# Side-chain swaps in an antibody Fv modelled against a Rhodopseudomonas toxin

The target is a toxin from Rhodopseudomonas, possibly a single domain of it (residues cited without a prefix): MARKFRLSEQAEADLNSIWRYIASADVRAANGQIDRLTEAMDLLAEAPLAGRARPEFGAQLRSFFLRGYTIFYVVTPGGIEIARVLHERMDIDPADFS

The starting Fv, with heavy (H:) and light (L:) chains each numbered sequentially, is: VH: EVQLQESGPGLVKPSETLSLTCTVSGFSLDDDFLSWVRQPPGKGLEWLGVMLLKDKIQYNSVFKSRLTISKDNSKNQVSLKLSSVTAADTAVYYCARLLMWAPVFAYWGQGTLVTVSS VL: DIVLTQSPDSLAVSLGERATINCRASESLDDNYRYDLHWFQQKPGQPPKLLIYRASIRRSGIPDRFSGSGSRTDFTLTISSLQAEDVAVYYCHQFNGGRSTFGGGTKVEIK

The two are predicted to dock like this:
Amino acid sequence: MARKFRLSEQAEADLNSIWRYIASADVRAANGQIDRLTEAMDLLAEAPLAGRARPEFGAQLRSFFLRGYTIFYVVTPGGIEIARVLHERMDIDPADFS
Amino acid sequence: EVQLQESGPGLVKPSETLSLTCTVSGFSLDDDFLSWVRQPPGKGLEWLGVMLLKDKIQYNSVFKSRLTISKDNSKNQVSLKLSSVTAADTAVYYCARLLMWAPVFAYWGQGTLVTVSS
Amino acid sequence: DIVLTQSPDSLAVSLGERATINCRASESLDDNYRYDLHWFQQKPGQPPKLLIYRASIRRSGIPDRFSGSGSRTDFTLTISSLQAEDVAVYYCHQFNGGRSTFGGGTKVEIK
């Protein structure tokens, strides 16, 4: 059974914001960054413990840093669920995961 | 939360202009892409056009000569105007928000029926 | 514009059985192995509901019995075990170069 990732609605919106920000200058670069992020999510679904445990933000929460962005996720029976994708310069608040 | 709500007159006379408004909340019109899609009764979905980055607008070529899409940021509204309507323009009209990274219409309004009748 | 042709136009399937819906694109949707072909469900009086996007990604909240597959020009939506609430019209959709098209729809009914 292949392990898969799913995106929360907030993670979908995070990716939309990331795409918009980059695409204002370079659509190809925007597409490339999305591809790298979703490719990392595929890899994390197969190896969920590759990210760091982040219990300070949620008991089951883990994070993985890639190219200026942090992928926050939880492990699920079928793989992982992406909770947020946040830029490295953003302050992280427990409310970001509610 | 993302919400989209279409509004406008339910009845329009032939040869007149159909005018609709989509009021949005939960996102910025400057930062997002909004599209209009319609559905004649008992028929399939028909894309009309989309507002892209930097207020660039792409229209379905079938409707381009009759169609205007515009926005008003102060009211969080996108407008649709379709001129010279006929009975063939009777449809439910939806506005929808794209996830551009996908790209896909992920959020839809409830739709509003416009009937073209004399 | 890319034409999407759905088949069949309508489909009757017994409860608990598999329903399969096909969508063929008039030209390849391959963009660096990314397939921007999407599937929507629409029930009477409701807007379309996104089920599957980018050919195979199930949206959050969509039951596991829905799956999408395919590549290039040929795409499939599968409902592995039809439930009563799955009676609806299903549309495929693509968005390319700022232009969007929908398939003609497939009505799924209980046999």
């Amino acid at each position: 059974m292949a392990r898969k990732f799913r995106l929360s609605e907030q993670a979908e919106a995070d990716l939309n914001s990331i795409w918009r920000y980059i695409a204002s200058a370079d659509v190809r670069a925007a597409n490339g960054q999305i591809d790298r992020l979703t490719e990392a999510m595929d890899l994390l679904a197969e190896a969920p413990l590759a990210g760091r445990a982040r219990p300070e933000f949620g008991a089951q929460l883990r994070s993985f840093f890639l190219r200026g962005y942090t992928i926050f996720y939880v492990v699920t029976p079928g793989g992982i669920e992406i909770a947020r994708v946040l830029h490295e310069r953003m302050d992280i608040d427990p409310a970001d995961f509610s | 939360e993302v919400q989209l709500q279409e509004s406008g007159p339910g009845l329009v006379k032939p040869s007149e202009t159909l005018s609709l408004t989509c009021t949005v909340s939960g996102f910025s019109l400057d930062d997002d892409f909004l599209s209009w899609v319609r559905q004649p009764p008992g028929k399939g979905l028909e894309w009309l056009g989309v507002m892209l980055l930097k207020d660039k607008i792409q229209y379905n070529s079938v409707f381009k000569s009759r169609l205007t899409i515009s926005k008003d940021n102060s009211k969080n509204q996108v407008s649709l105007k379709l001129s010279s309507v006929t009975a063939a323009d009777t449809a439910v009209y939806y506005c929808a928000r794209l996830l551009m990274w996908a790209p896909v219409f992920a959020y839809w309004g409830q739709g509003t029926l416009v009937t073209v009748s004399s | 514009d890319i034409v999407l042709t759905q088949s069949p136009d309508s489909l009757a399937v017994s409860l608990g059985e598999r329903a399969t819906i096909n969508c063929r694109a008039s030209e390849s949707l391959d963009d660096n192995y990314r397939y921007d072909l999407h599937w929507f469900q629409q029930k009477p009086g409701q807007p379309p509901k996104l089920l599957i996007y980018r050919a195979s990604i199930r949206r959050s909240g969509i039951p596991d019995r829905f799956s999408g597959s395919g590549s290039r020009t040929d795409f499939t939506l599968t409902i592995s075990s039809l439930q009563a609430e799955d009676v609806a019209v299903y549309y495929c959709h693509q968005f390319n170069g700022g232009r969007s098209t929908f398939g003609g729809g497939t009505k799924v009914e209980i046999k």

All structures and binding outcomes described here come from computation, and none has been measured.

(1) The variant H:Y107→D / L:Y53→R / L:R54→V ranks far worse than the starting design and yields no reliable model of the complex. In the parent sequence, framework residue L:Y53 rests against L7 and hydrogen-bonds to E12, while L:R54 in CDR-L2 forms a salt bridge with D35. Valine cannot keep that bridge, and aspartate at H:107 would bring negative charge near E9 and E12, which the tyrosine only grazes. Either could contribute, but the swaps are not tested separately.

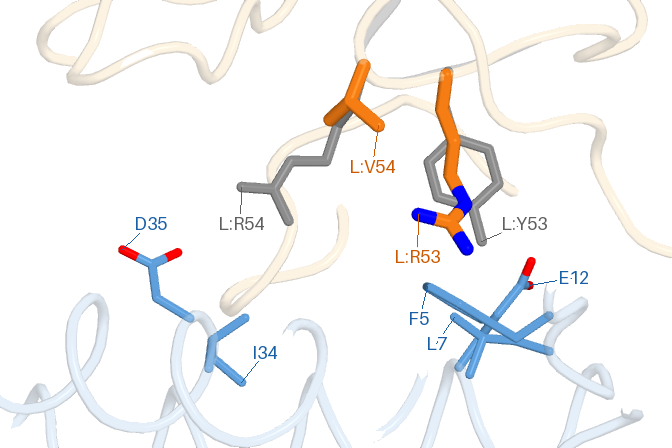
L:Y53→R and L:R54→V laid onto the parent pose near L7, E12 and D35, with old side chains gray, new ones orange and target residues blue. Here and below, any dashes link polar atoms that lie close in one sampled model; the text follows the consensus of the predictions, so the two can differ.

(2) H:D31→Q / H:D32→I / L:R59→K is predicted to be tolerated, with essentially no change in rank. In CDR-H1, H:D31 originally contacts R20, and H:D32 pairs with R20 and hydrogen-bonds to N16. The glutamine only brushes these residues, and the isoleucine makes no lasting contact. In CDR-L2, lysine keeps the arginine's salt bridge to E12 and adds one to E9, while H:Y107 gains a hydrogen bond to E12. These gains may offset the losses. The starting design remains the parent.

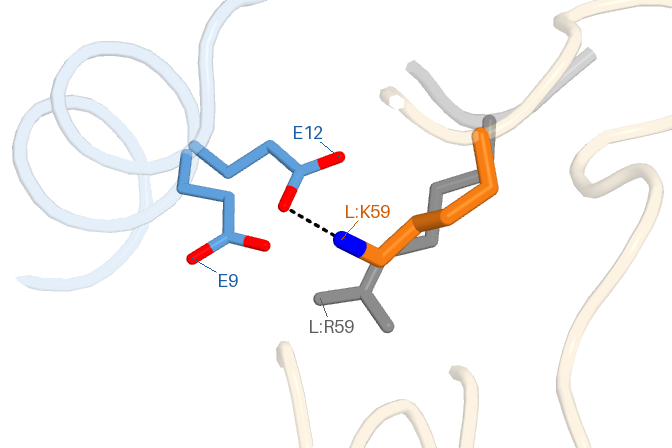
L:R59→K with target residues E9 and E12.

(3) L:Y53→L scores about level with the parent sequence and is not retained. Leucine gives up the tyrosine's packing on L7 and its hydrogen bond to E12, and H:L53 loses contact with A23. Meanwhile, L:I57 settles against R3 and L7, and L:R58 forms a backbone-to-backbone hydrogen bond with L7. The tyrosine thus appears replaceable, perhaps because the neighbouring loop compensates.

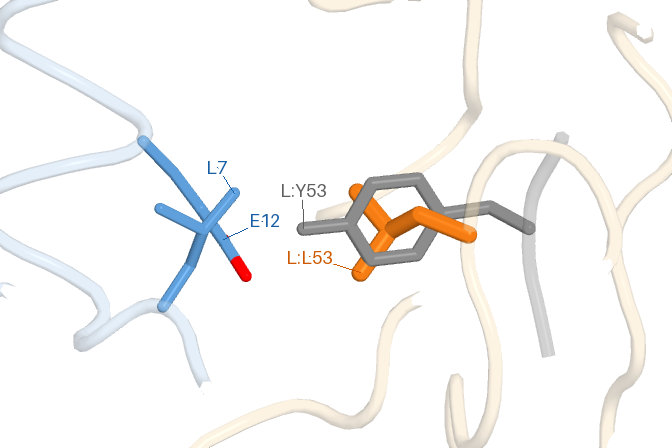
L:Y53→L with target residues L7 and E12.

(4) H:D31→E / L:R34→I / L:R59→Y is far inferior by the score, and no dependable pose emerges. The swap beside R20 preserves charge, but the others remove the salt bridges from L:R34 in CDR-L1 to D35 and from L:R59 to E12. Losing positive partners for these acidic residues is a plausible cause, although no individual swap can be blamed.

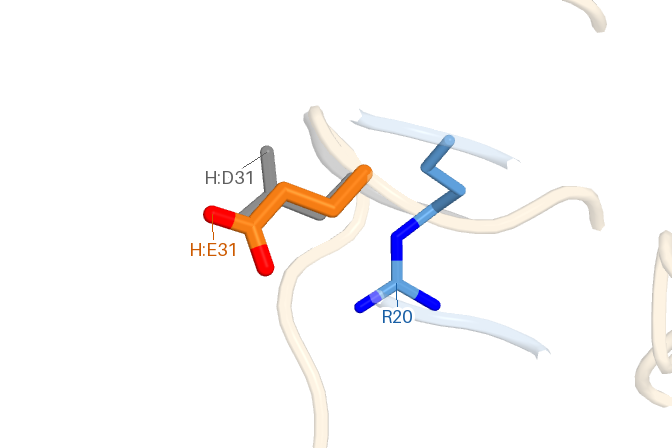
H:D31→E laid onto the parent pose beside R20.

(5) The combination H:D31→N / H:L99→E / H:W101→F is predicted to be severely damaging, leaving the Fv without a credible placement. In the parent, H:W101 of CDR-H3 packs against L7, E12, L15, N16, W19 and I34 and hydrogen-bonds to the E12 backbone. Phenylalanine is smaller and lacks the indole NH donor. Glutamate at H:99 also puts an acid where leucine lies against E12 and N16. Both are reasonable suspects, and the effect of neutralising H:D31 is unresolved.

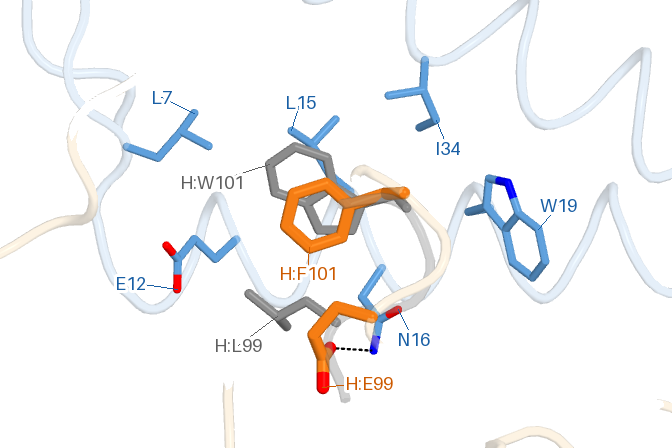
H:W101→F and H:L99→E with L7, E12, L15, N16, W19 and I34.

(6) With H:M100→F alone, the design scores far below the parent sequence. The CDR-H3 methionine packs on W19 and makes a backbone hydrogen bond to N16. Phenylalanine keeps both and adds packing on N16 and R20, while H:L53 loses A23. The contacts do not readily explain so large a drop, though a bulky, rigid ring may fit poorly against this helix.

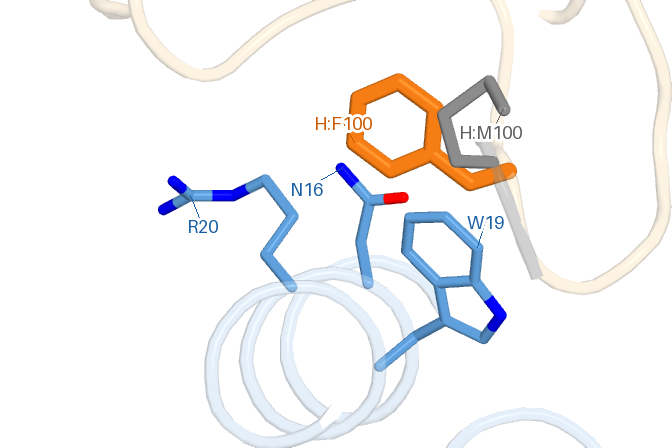
H:M100→F with N16, W19 and R20.

(7) H:L99→Y ranks better and becomes the parent sequence. Tyrosine preserves the leucine's packing on E12 and N16 and extends it to A13. Elsewhere, H:Y107 gains a hydrogen bond to E9 and L:Y53 packs on E12, although the H:M100 backbone bond to N16 is lost. A broad, uncharged ring probably suits this partly polar helix face by covering more of it without repelling E12.

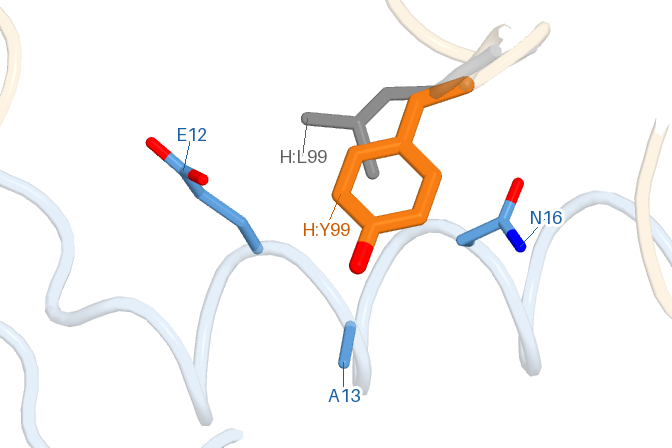
H:L99→Y with E12, A13 and N16.

(8) The variant H:P103→N / L:Y33→S / L:I57→L is superior by the score, and all three swaps are carried forward. Neither H:103 in CDR-H3 nor L:33 in CDR-L1 contacts the target consistently, before or after. In CDR-L2, L:L57 packs on strand residue F5 just as isoleucine does. L:N32 gains a hydrogen bond to D35, while H:Y99 loses A13. An indirect change in loop shape could underlie the improvement, but its source is not isolated.

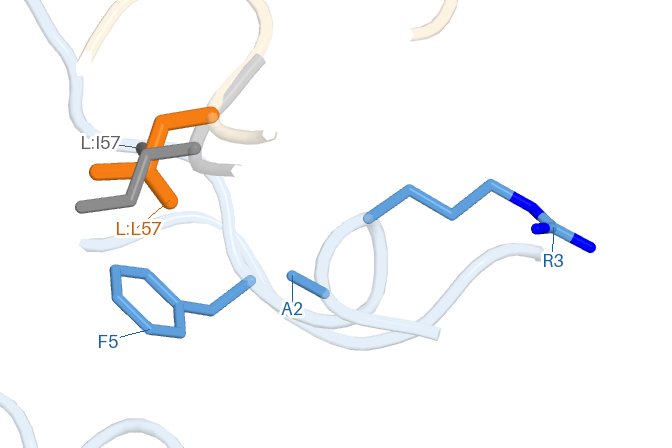
L:I57→L with A2, R3 and F5.

(9) The single swap L:R59→N ranks far worse than the new parent sequence, and the complex can no longer be modelled with confidence. Arginine here forms a salt bridge with E12, which the short, neutral asparagine cannot supply. Together with the tolerated lysine in variant 2, this suggests that the position needs a long, positively charged side chain.

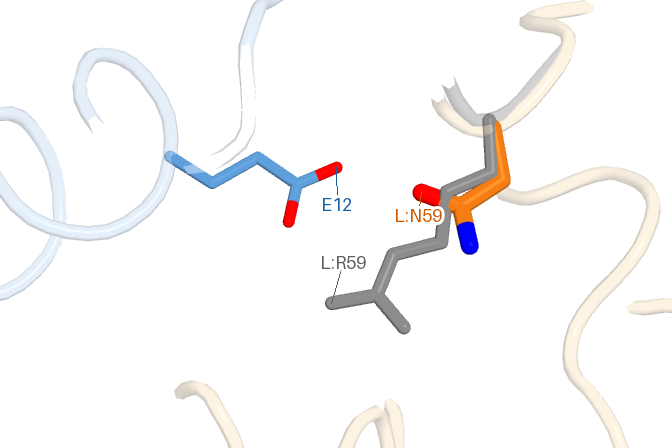
L:R59→N laid onto the parent pose beside E12.

(10) H:Y99→N / H:Y107→N / L:L57→Q scores far below the parent and gives no trustworthy pose. In the parent, H:Y99 covers E12 and N16, H:Y107 hydrogen-bonds to E9, and L:L57 lies against F5. The amides offer less nonpolar surface, and asparagine has much less reach than tyrosine. Weaker packing is a likely explanation, though each swap's share is unknown.

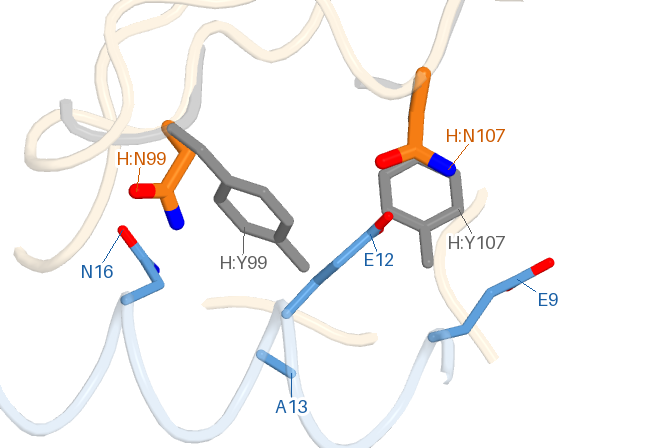
H:Y99→N and H:Y107→N laid onto the parent pose near E9, E12, A13 and N16.

(11) For H:D31→Y / H:W101→Y / L:R34→Y, the predicted effect is severely damaging, again without a reliable pose. The swaps remove the parent's salt bridges from H:D31 to R20 and from L:R34 to D35. They also put a smaller ring in the largely hydrophobic site that H:W101 fills. As in variant 5, the result is consistent with a need for tryptophan, but the accompanying swaps prevent a firm conclusion.

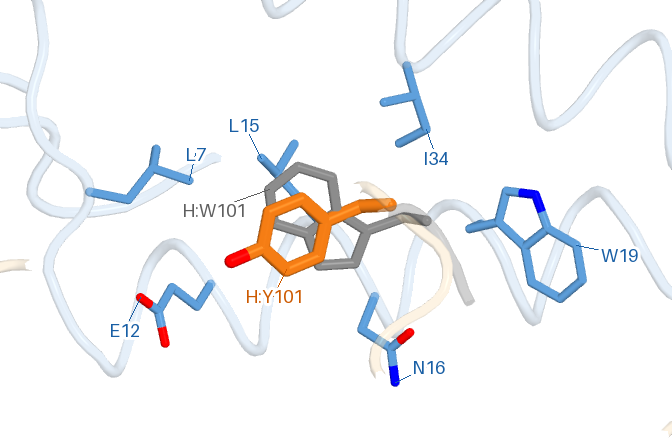
H:W101→Y with L7, E12, L15, N16, W19 and I34.

(12) H:L29→V / H:L98→V / L:R58→L is predicted to be advantageous and becomes the parent sequence. In CDR-L2, L:R58 sits close to the like-charged R6, whereas leucine packs against that residue. H:29 in CDR-H1 stays out of steady contact, and H:98 in CDR-H3 gains only a marginal touch on N16. H:D31 loses its packing and salt bridge with R20. Relief of repulsion at R6 is the most direct reading, although the valines may also contribute.

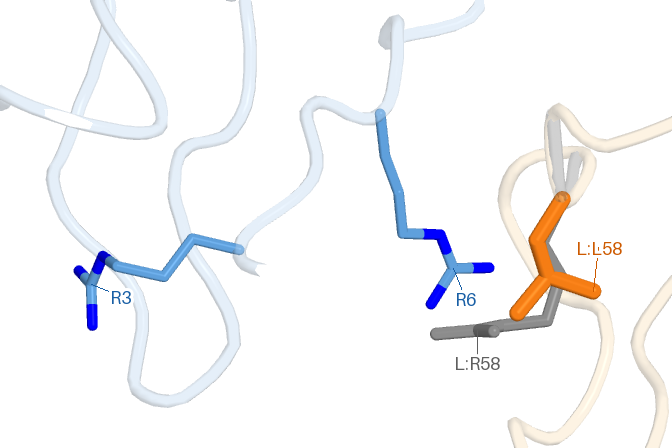
L:R58→L with R3 and R6.

(13) H:Y99→E is far inferior to this parent by the score. Glutamate retains packing on N16 but not on E12. H:W101 also loses its packing and backbone hydrogen bond at E12, and L:N32 loses its bond to D35. New contacts from L:Y53 to L7 and from L:S60 to S8 and E9 do not make up the difference. Repulsion from E12 probably unsettles CDR-H3, which would also fit variant 5.

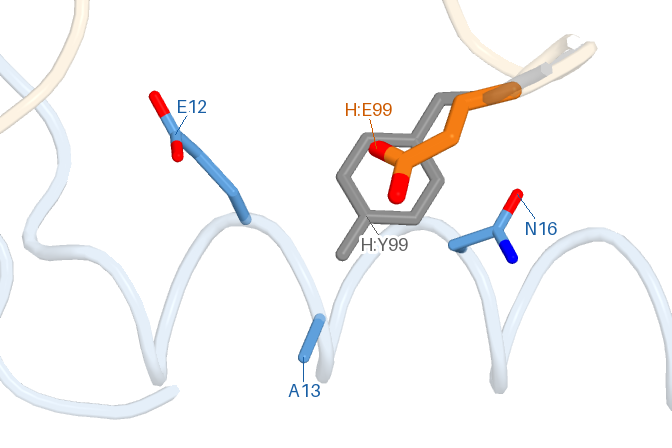
H:Y99→E with E12, A13 and N16.

(14) H:R97→F leaves the rank essentially unchanged and is not adopted. At the base of CDR-H3, both arginine and phenylalanine make only glancing contact with N16. The position appears too peripheral for this change of charge and shape to matter.

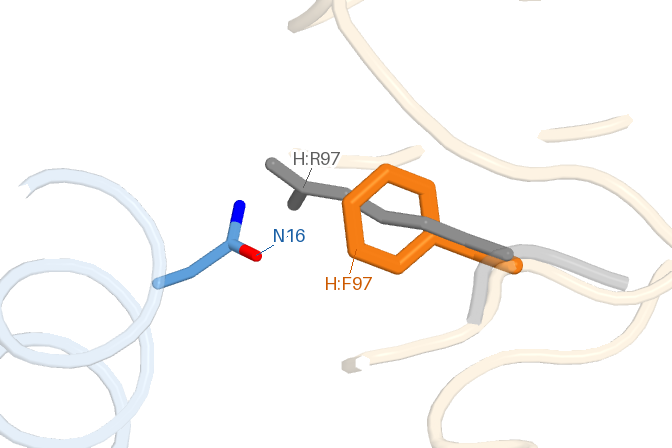
H:R97→F with N16.

(15) The variant H:R97→L / H:V98→L / L:R59→E ranks far worse. The heavy-chain swaps give up only faint contacts with N16. L:E59 keeps the backbone hydrogen bond that L:R59 makes to R6 in this parent, but replaces the E12 salt bridge with a close pair of negative charges. L:Y53 shifts its packing from E12 to L7, and D35 loses its hydrogen bond with L:N32 and its packing with L:R34. Given variant 9, the charge reversal is the likeliest cause.

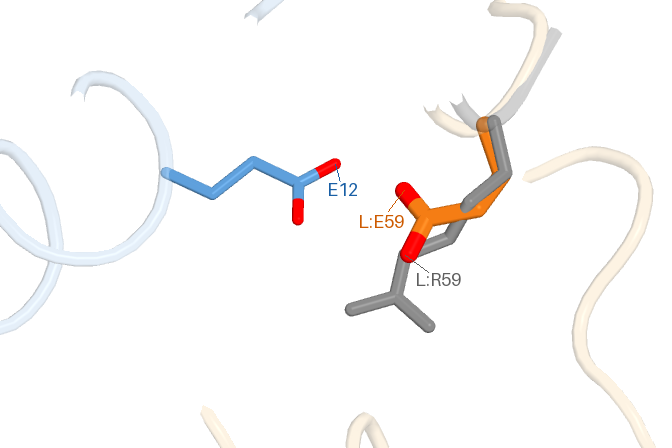
L:R59→E with E12.

(16) H:M100→S is predicted to be tolerated, scoring about the same as the parent sequence, which is kept. Serine still packs on W19, and the backbone hydrogen bond to N16 returns. Set beside the phenylalanine result, this suggests that the position accepts a small or flexible side chain more readily than a large ring.

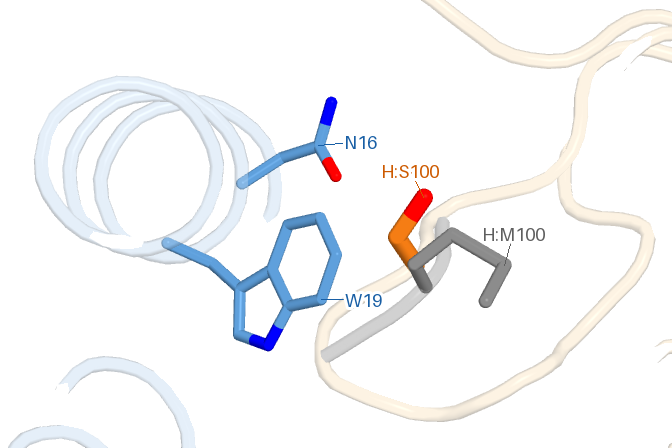
H:M100→S with N16 and W19.

The best design overall is variant 12, which ranks far better than the start and has a confidently predicted interface. It carries H:L29→V / H:L98→V / H:L99→Y / H:P103→N / L:Y33→S / L:I57→L / L:R58→L.

Its sequence is: VH: EVQLQESGPGLVKPSETLSLTCTVSGFSVDDDFLSWVRQPPGKGLEWLGVMLLKDKIQYNSVFKSRLTISKDNSKNQVSLKLSSVTAADTAVYYCARVYMWANVFAYWGQGTLVTVSS VL: DIVLTQSPDSLAVSLGERATINCRASESLDDNSRYDLHWFQQKPGQPPKLLIYRASLLRSGIPDRFSGSGSRTDFTLTISSLQAEDVAVYYCHQFNGGRSTFGGGTKVEIK

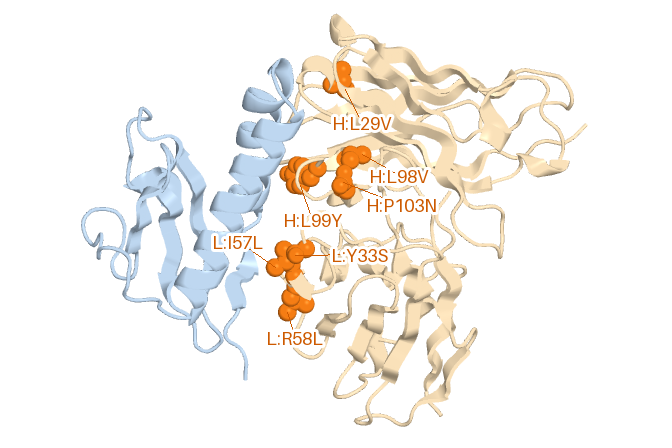
The final complex, with the target pale blue, the binder pale orange and side chains that differ from the start shown as orange spheres.

The predictions favor a binder that covers the helix face from E9 to A23 and also engages D35 and the strand at F5 and R6. H:W101 makes the broadest contact, among L7, L15, W19 and I34, and is best kept, although it is never swapped alone. The clearest preferences concern E12, which calls for a long cation at L:59 and an uncharged side chain at H:99, where tyrosine outranks leucine. H:F33 and H:L53 provide nonpolar cover for W19, and H:Y107 reaches E9.

With less direct support, the models favor hydrophobic side chains at L:57 and L:58 against F5 and R6, and positive or hydrogen-bonding partners for D35, such as L:R34 and L:N32. H:31, H:32, H:97 and L:53 appear more permissive. The changes to avoid are acids facing E12, loss of the positive charge at L:59, a bulky ring at H:100 and, more tentatively, a positive charge beside R6.